# Designing a Minibinder Against a Greasy, Lysine-Edged Surface

A single acidic residue stood out in this target site, which was otherwise made mostly of greasy and aromatic side chains with two lysines among them. The target was a bacterial YgjP-like metallopeptidase domain-containing protein, and the binder was a 67-residue minibinder. No laboratory measurement was made: the structures and the outcomes alike were computed.

Target sequence: MKQEVKTTKQHFKRWTDDEEMRWSVQQWATRMGVKIPNIRFQMMENQWGTMTPSGWLALDPMLLTMPKELGEYVIVHELTHLLAPNHGKIFKLFLYAYMPDWEEREQKLQGYSTPRA

Starting binder sequence: MKNYTSEEYIELFLSQGDDSEKALEVMKEALKHAKKNGDAKFVIRIRKLAIKKGKDLLRKQGYKVPN

The two are predicted to dock like this:
């Protein structure tokens, strides 16, 4: 009987479904004081999410299979573009303000390979 | 690095110019200091100040920034 595998996985909260992630986007947008974007799930290359020119938040559905904290980071990162127009120091200042451990989450996310389409 | 106030950390961060890696080191030290101060109120203060200062700077640059 192998219970130790569950102990390691118990540090990861998981997404129940895409509706939970859509709710998380809404909660983060409200907390950050930005407009709640429309959400589209689509497979992507070289990135896990983006804000489209039309104002949609595009998210790679593979985020749903990862620890929740990684998808949360992608959400906050993309919503921060609604506050700061580029990845300069003010953008990073906002990341620290809303998600102080964002660098740790980004490092963990880099350990997941994007699916090569 | 000594015990800076939340405002002093934010001003040090903003003084780093465009080198975001040096700025990241300042914020890492601020978070470490927040842990040492032993309460979430320091984190809340630095978060609120960071948001205010960041928005003020962007507005001075001509950007429309939510309240």
């Amino acid at each position: 009987m192998k219970q130790e595998v569950k102990t390691t996985k118990q540090h990861f909260k998981r997404w129940t479904d895409d509706e939970e992630m859509r709710w998380s986007v809404q909660q983060w947008a409200t907390r950050m004081g930005v407009k709640i974007p429309n959400i589209r799930f689509q497979m992507m290359e070289n990135q896990w999410g983006t804000m489209t020119p039309s104002g949609w938040l595009a998210l790679d559905p593979m985020l749903l299979t990862m620890p929740k904290e990684l998808g949360e980071y992608v959400i906050v990162h993309e919503l921060t573009h609604l506050l700061a127009p580029n990845h300069g120091k003010i953008f990073k200042l906002f990341l620290y303000a809303y998600m102080p451990d964002w660098e740790e989450r980004e490092q963990k996310l880099q350990g997941y390979s994007t699916p090569r389409a | 690095m000594k015990n800076y106030t939340s405002e002093e950390y934010i001003e040090l961060f903003l003084s780093q110019g465009d080198d975001s890696e040096k700025a990241l080191e300042v914020m890492k030290e601020a978070l470490k200091h927040a842990k040492k101060n032993g309460d979430a109120k320091f984190v809340i203060r630095i978060r609120k100040l960071a948001i205010k200062k960041g928005k003020d700077l962007l507005r001075k640059q001509g950007y429309k920034v939510p309240n």

The acid was the target's Glu103. Around it lay the target's Leu82, Leu83, Ile90, Leu93, Phe94, Tyr96, Ala97, Tyr98 and Pro100, along with Lys89 and Lys92. The starting binder met this surface with three helices and a C-terminal loop. Each mutant below was compared with the baseline, meaning the best design so far.

## 1. Val43→Phe

The change modeled here was Val43→Phe, and it appeared to enhance predicted binding to the target. Val43, on the binder's helix 3, had made no steady contact with the target. In its place, Phe43 packed against the target's Pro100. A plausible reason is that the larger aromatic ring reached a greasy surface that valine was too short to cover. This mutant became the new baseline.

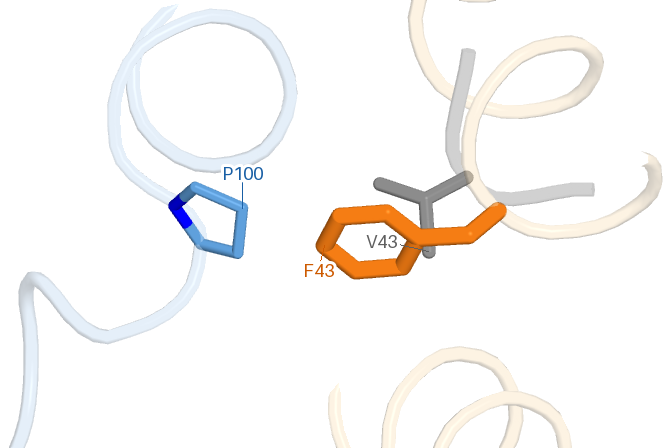
Val43→Phe near the target's Pro100, with the old side chain in gray, the new one in orange and the target in blue. In every panel, a dashed line is a polar contact in that particular model; the text counts only contacts that most of the models share.

## 2. Arg47→Phe

For the Arg47→Phe mutant versus the baseline, the prediction was far weaker binding. Arg47, on helix 3, had used its side chain to hydrogen-bond with the backbone of the target's Ala97, while also lying against Ala97 and Pro100. The model could not place the Phe47 mutant with confidence, so its contacts cannot be read. Phenylalanine has neither the charge nor the hydrogen-bonding groups of arginine, which may have mattered here. The baseline was kept.

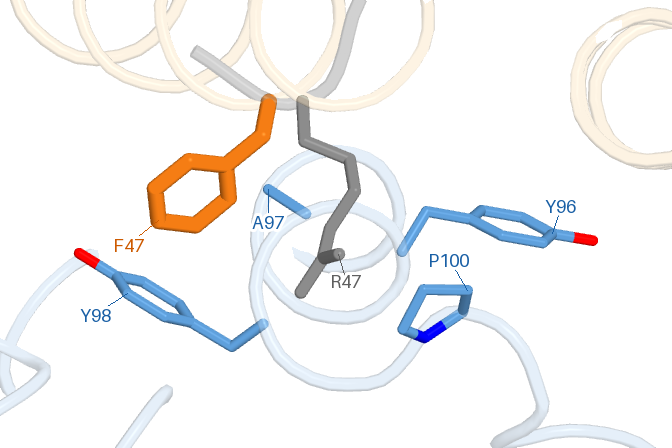
Arg47→Phe, with the target's Tyr96, Ala97, Tyr98 and Pro100.

## 3. Lys28→Arg

In simulations of the complex, the Lys28→Arg mutant was predicted to bind more favorably than the baseline. Residue 28 sits on the binder's helix 2. In the baseline, Lys28 only grazed the target's Tyr96 and Glu103, whereas Arg28 formed a salt bridge with Glu103. Both side chains are positive, so charge alone does not separate them; arginine's larger charged group may have engaged the acid more readily. Arg28 was carried forward in the new baseline.

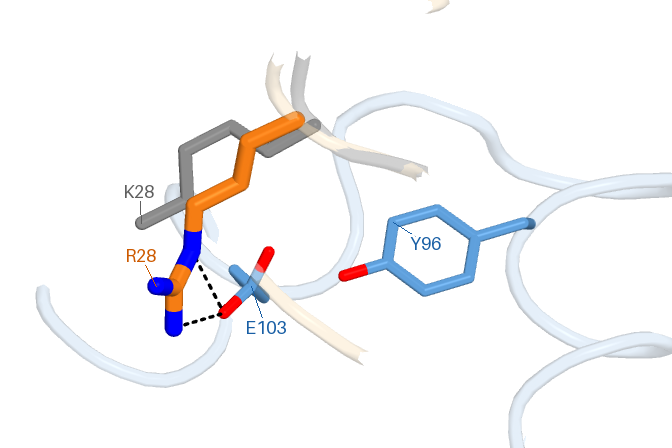
Lys28→Arg beside the target's Tyr96 and Glu103.

## 4. Leu31→Met

Here Leu31→Met was modeled, and it appeared to leave predicted binding about the same. Leu31, on helix 2, had rested against the target's Tyr96 and Pro100; Met31 kept only Pro100. Elsewhere, the binder's Asp18 side chain lost its hydrogen bond to the backbone of the target's Lys89, and the binder's Leu57 lost its contact with Ile90. Leucine and methionine are both greasy and similar in size, which may be why the exchange was tolerated. The baseline did not change.

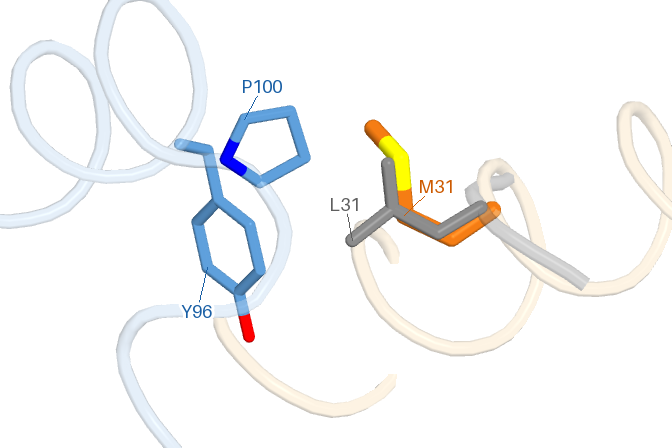
Leu31→Met, with the target's Tyr96 and Pro100.

## 5. Ile51→Lys

The Ile51→Lys mutant was predicted to bind far more weakly than the baseline. Ile51, on helix 3, had nestled against the target's Ala97 and Tyr98. Lys51 made only slight contact with Phe94 and Tyr98, and the binder's Pro66 also came away from Leu83. The likely problem was a charged side chain placed where a greasy one had been covering greasy and aromatic neighbors. The mutant was set aside.

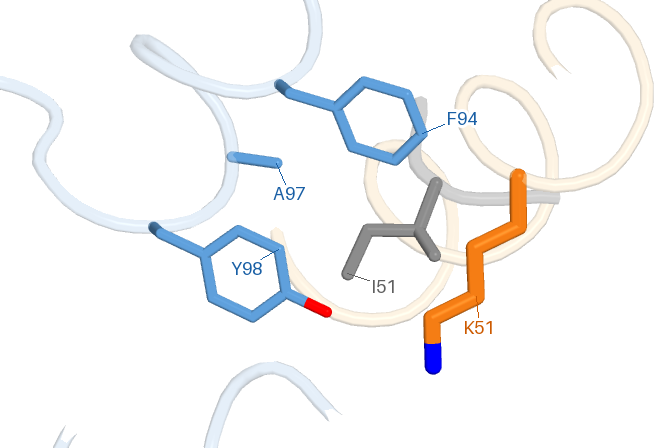
Ile51→Lys, with the target's Phe94, Ala97 and Tyr98.

## 6. Lys55→Met

In the modeled complex, the Lys55→Met mutant was predicted to bind far less favorably than the baseline. Lys55, on helix 3, had lain along the target's Phe94. Met55 still covered Phe94 and added Leu83, so on paper the greasy contact grew. The change removed a positive charge, but no charged partner for Lys55 was seen on the target. The contacts therefore do not explain the large predicted loss. Lys55 stayed in the baseline.

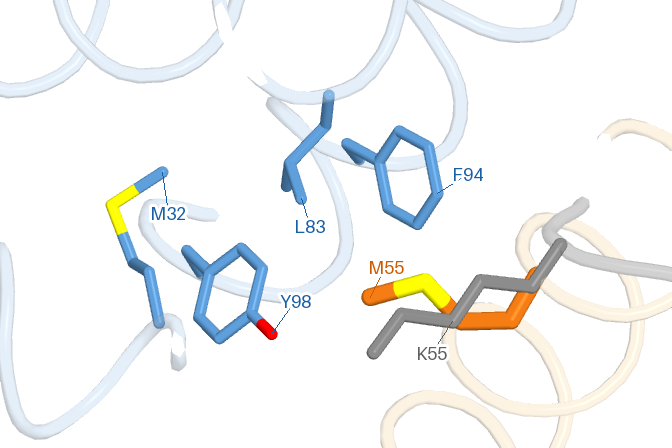
Lys55→Met, with the target's Met32, Leu83, Phe94 and Tyr98.

## 7. Arg47→Ile

This mutant returned to helix 3 with Arg47→Ile, which appeared to impair predicted binding. In the baseline, Arg47 touched Ala97 and hydrogen-bonded through its side chain to that residue's backbone. Ile47 kept the touch but lost the hydrogen bond, as its side chain is purely hydrocarbon. As with Phe47, a greasy replacement did poorly, although the predicted drop was smaller this time. The baseline still carried Arg47.

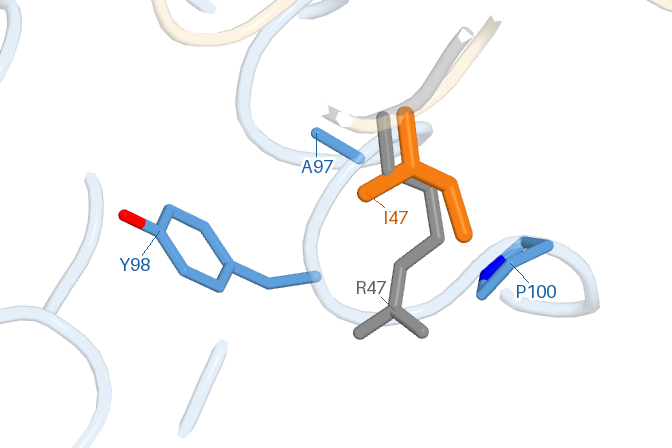
Arg47→Ile, with the target's Ala97, Tyr98 and Pro100.

## 8. Gln16→Trp with Leu24→Phe

The double mutant Gln16→Trp and Leu24→Phe was predicted to bind more weakly than the baseline. Residue 16 lies in the loop after helix 1, and its backbone hydrogen bond to the target's Lys89 survived the change. Phe24, on helix 2, kept Leu24's contacts with Lys92 and Tyr96. Nearby, the binder's Phe13 gained Tyr96 while Leu31 lost it. With two changes made together, neither could be singled out for blame. The baseline held.

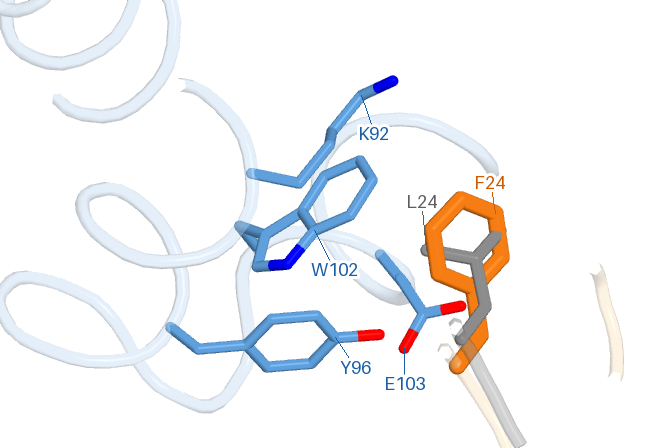
Leu24→Phe from the double mutant, with the target's Lys92, Tyr96, Trp102 and Glu103.

## 9. Leu24→Phe

Simulated alone, the Leu24→Phe mutant was predicted to bind less favorably than the baseline. Phe24 covered Lys92 and Tyr96, as leucine had, and also reached the target's Trp102. Against that gain, the binder's Asp18 side chain lost its hydrogen bond to the backbone of Lys89. The larger ring may have cost more in fit than it returned in contact. This single change shows that Phe24 was unfavorable in the predictions without any help from Trp16. Leu24 was retained.

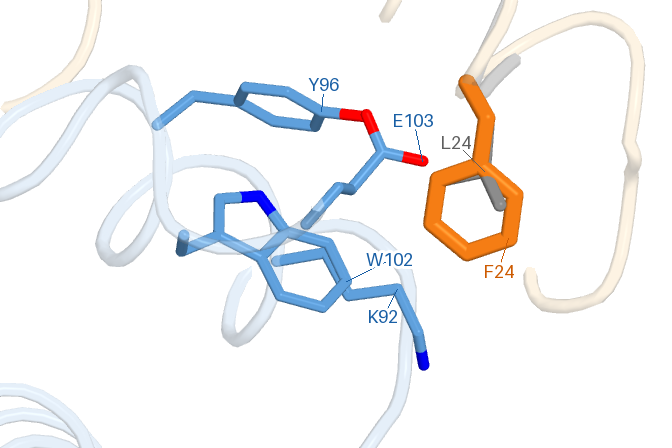
Leu24→Phe alone, with the target's Lys92, Tyr96, Trp102 and Glu103.

## 10. Gly54→Ala

The change modeled was Gly54→Ala, and it appeared to impair predicted binding. Gly54, on helix 3, lay close to the target's Ile90, Leu93 and Phe94 with only light contact. Ala54 pressed against Leu93 and Phe94, and the binder's Arg47 gained Pro100. Meanwhile the binder's Asp18 lost its side-chain hydrogen bond to the Lys89 backbone, its Leu58 lost Ala84, and its Pro66 lost Leu83. Even one added methyl group may have crowded this spot. Gly54 stayed.

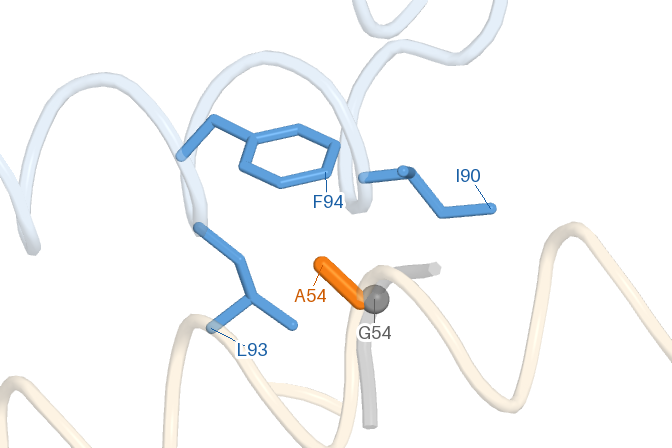
Gly54→Ala, with the target's Ile90, Leu93 and Phe94.

## 11. Gln61→Ala

Between the Gln61→Ala mutant and the baseline, predicted binding was about the same. Gln61, near the end of helix 3, had only brushed the target's His87 and Ile90, and Ala61 made no steady contact at all. Since the glutamine had contributed little visible contact, there was probably little to lose. The baseline was left as it was.

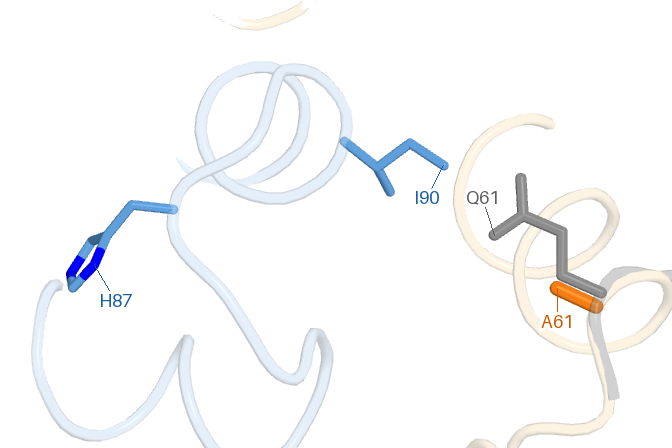
Gln61→Ala, with the target's His87 and Ile90.

## 12. Arg47→Lys with Leu57→Val

In simulations, the double mutant Arg47→Lys and Leu57→Val was predicted to bind more favorably than the baseline. Both residues are on helix 3. Lys47 kept contact with Ala97 but not arginine's hydrogen bond to its backbone, and Val57 still covered Ile90, as leucine had. The binder's Leu24 lost its contact with Tyr96. Nothing in these contacts accounts for the predicted gain, and the two changes were not separated. Lys47 did, however, preserve the positive charge that Phe47 and Ile47 had lacked. Both changes entered the new baseline.

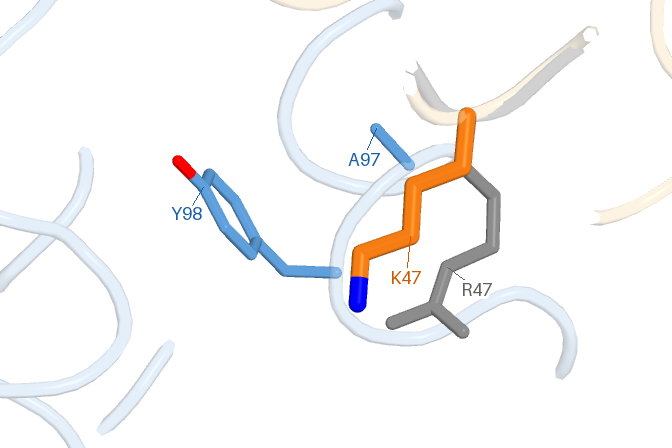
Arg47→Lys from the double mutant, with the target's Ala97 and Tyr98.

## 13. Lys47→Met with Leu58→Trp

This mutant paired Lys47→Met with Leu58→Trp, and the two together appeared to impair predicted binding severely. Lys47 had rested on Ala97, while Leu58, also on helix 3, had filled a greasy patch formed by the target's Ala84, Ile90 and Phe94. Neither new side chain could be placed with confidence. Tryptophan's bulk may have been too much for the patch, but the loss of Lys47 is an equally open explanation. The baseline was unchanged.

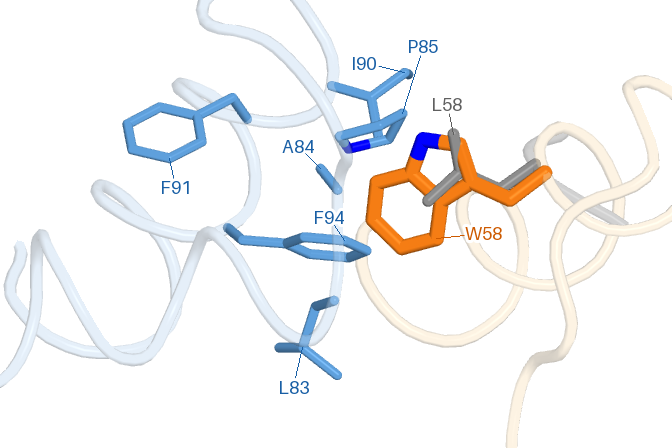
Leu58→Trp laid onto the earlier design's pose, with the target's Leu83, Ala84, Pro85, Ile90, Phe91 and Phe94.

## 14. Gly54→Ala with Val65→Phe

The Gly54→Ala and Val65→Phe double mutant was predicted to bind far more weakly than the baseline. Ala54 again pressed against Leu93 and Phe94. In the C-terminal loop, Val65 had only skimmed the target's Leu83; Phe65 covered it, but the neighboring Pro66 lost that same residue. The binder's Leu24 regained Tyr96. Ala54 had already looked unfavorable alone in an earlier baseline, so crowding there may have contributed, while Phe65's own effect remains unknown. Neither change was adopted.

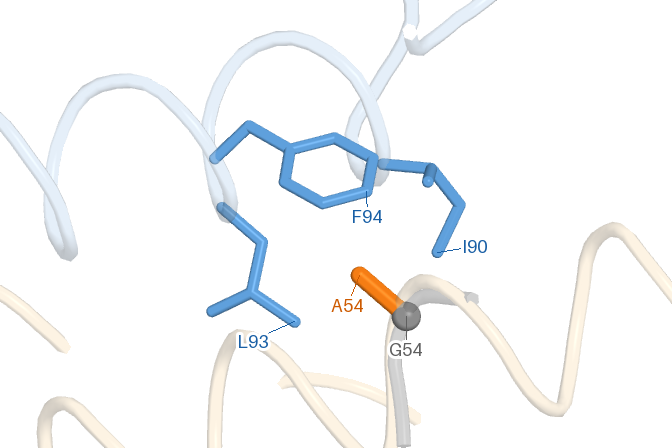
Gly54→Ala from the double mutant, with the target's Ile90, Leu93 and Phe94.

## 15. Leu14→Trp

In the simulated complex, the Leu14→Trp mutant was predicted to bind far less favorably than the baseline. Residue 14, on helix 1, kept its backbone hydrogen bond to Lys89, and the new side chain spread over Lys89, Ile90 and Leu93. Contacts from the loop beyond it were reshuffled. The binder's Gly17, Ser20 and Ala23 gained contacts with Lys89, while Gln16 lost its backbone hydrogen bond there and Asp18 lost both its side-chain hydrogen bond to the Lys89 backbone and its contact with Gly88. Tryptophan's size may have forced this shift. Leu14 remained.

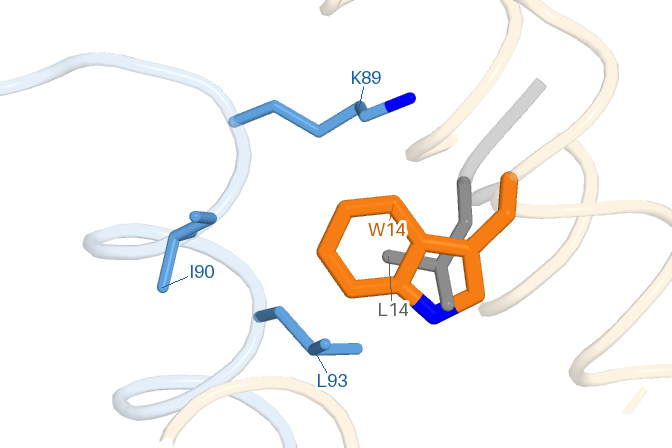
Leu14→Trp, with the target's Lys89, Ile90 and Leu93.

## 16. Ile10→Trp with Gly54→Trp

Two tryptophans were modeled together, Ile10→Trp and Gly54→Trp, and they appeared to impair predicted binding severely. Ile10, on helix 1, had made slight contact with Leu93, and Gly54 had sat lightly over Ile90, Leu93 and Phe94. Neither tryptophan could be placed reliably. Bulk at position 54 is a reasonable suspect, given the result for Ala54 alone, but Trp10 was never tested by itself. The baseline stood.

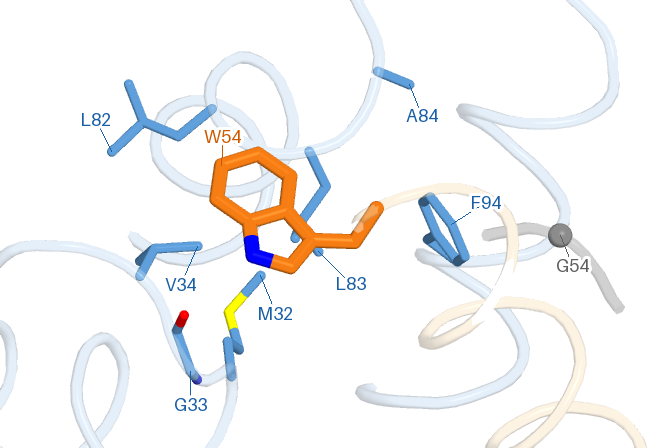
Gly54→Trp laid onto the earlier design's pose, with the target's Met32, Gly33, Val34, Leu82, Leu83, Ala84 and Phe94.

## 17. Phe13→Leu with Gly54→Val

With Phe13→Leu and Gly54→Val combined, the mutant was predicted to bind far more weakly than the baseline. Phe13, on helix 1, had covered the target's Lys89 and Leu93, and Leu13 offered a smaller, non-aromatic surface. Val54 added bulk where glycine had none. The model settled on no dependable placement for either, so the loss cannot be divided between them. Phe13 and Gly54 were both kept.

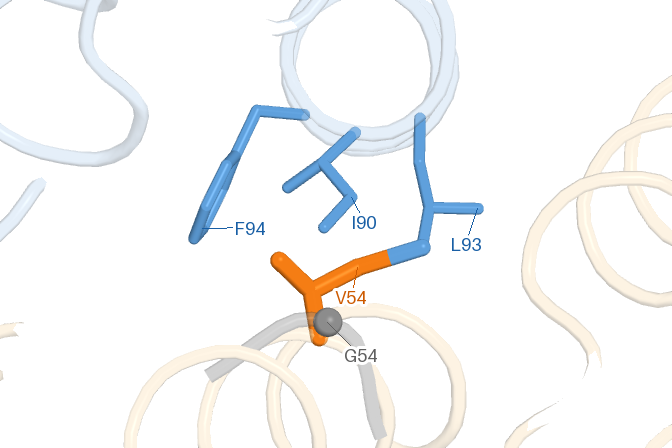
Gly54→Val from the double mutant, with the target's Ile90, Leu93 and Phe94.

## 18. Tyr63→Gly

In simulations, the Tyr63→Gly mutant was predicted to bind less favorably than the baseline. Tyr63, in the C-terminal loop, had rested against the target's Pro85. Glycine has no side chain to replace it, and no steady contact remained. The simplest inference is that the lost aromatic contact mattered. Tyr63 was retained.

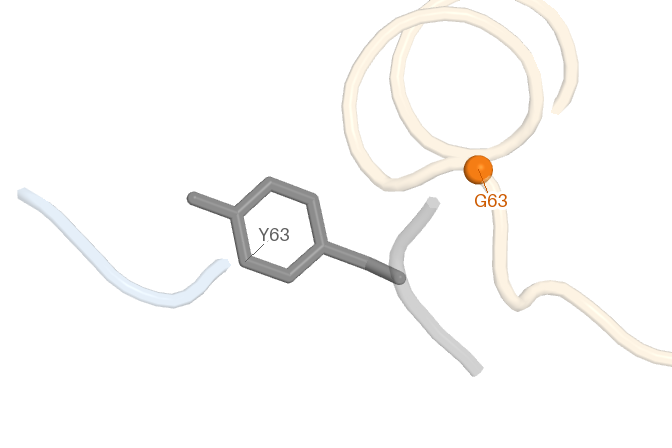
Tyr63→Gly, with the old binder laid onto the new pose and no target residue close enough to be drawn.

## 19. Ala50→Arg

The change modeled was Ala50→Arg, and it appeared to impair predicted binding severely. Ala50, on helix 3, had sat directly against the target's Leu93. Arg50 could not be placed with confidence. A long, charged side chain was probably a poor substitute for a small, greasy one against leucine. The baseline kept Ala50.

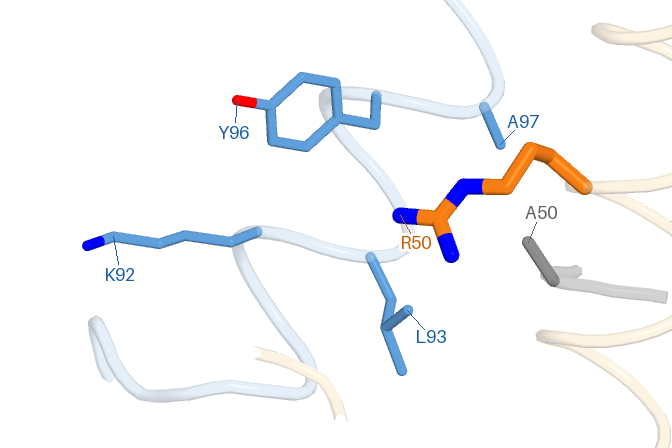
Ala50→Arg, with the target's Lys92, Leu93, Tyr96 and Ala97.

## The overall best design

The best design was the baseline from the twelfth mutant, carrying Lys28→Arg, Val43→Phe, Arg47→Lys and Leu57→Val. It was predicted to bind far better than the starting binder, with a confidently modeled interface.

Final binder sequence: MKNYTSEEYIELFLSQGDDSEKALEVMREALKHAKKNGDAKFFIRIKKLAIKKGKDVLRKQGYKVPN

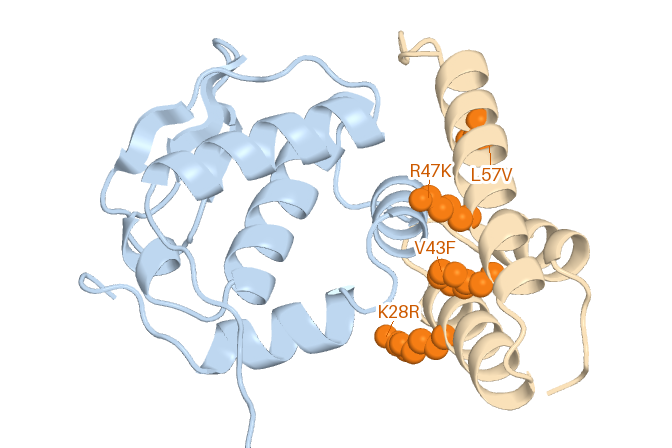
The whole final complex, with the target in pale blue, the binder in pale orange and the side chains that differ from the start as orange spheres.

## What this target wants from a binder

The predictions favored a snug, mostly greasy helix 3. Position 51 called for a greasy side chain against Ala97 and Tyr98, and position 50 for a small one against Leu93. Position 54 was best left as glycine: alanine alone was unfavorable, and the larger replacements failed in pairs. Leu58 filled the patch around Ala84, Ile90 and Phe94, though its tryptophan replacement was tested only alongside another change. At position 43, a large aromatic was favored over valine, against Pro100.

Charge was useful in particular places. Arginine at position 28 suited Glu103. Position 47 appeared to favor a positive side chain near Ala97, since phenylalanine and isoleucine each did worse alone; whether lysine truly beats arginine there is unresolved. Lys55 was also worth keeping, for reasons the contacts did not show.

On the other helices and the loop, leucine was favored over phenylalanine at 24 and over tryptophan at 14, and Tyr63 was favored over glycine beside Pro85. Positions 31 and 61 tolerated the one substitution tried at each. The main things to avoid were charge at positions 50 and 51 and extra bulk at 14, 24 and 54. More contact did not reliably mean stronger predicted binding: several mutants gained contacts and still fared worse.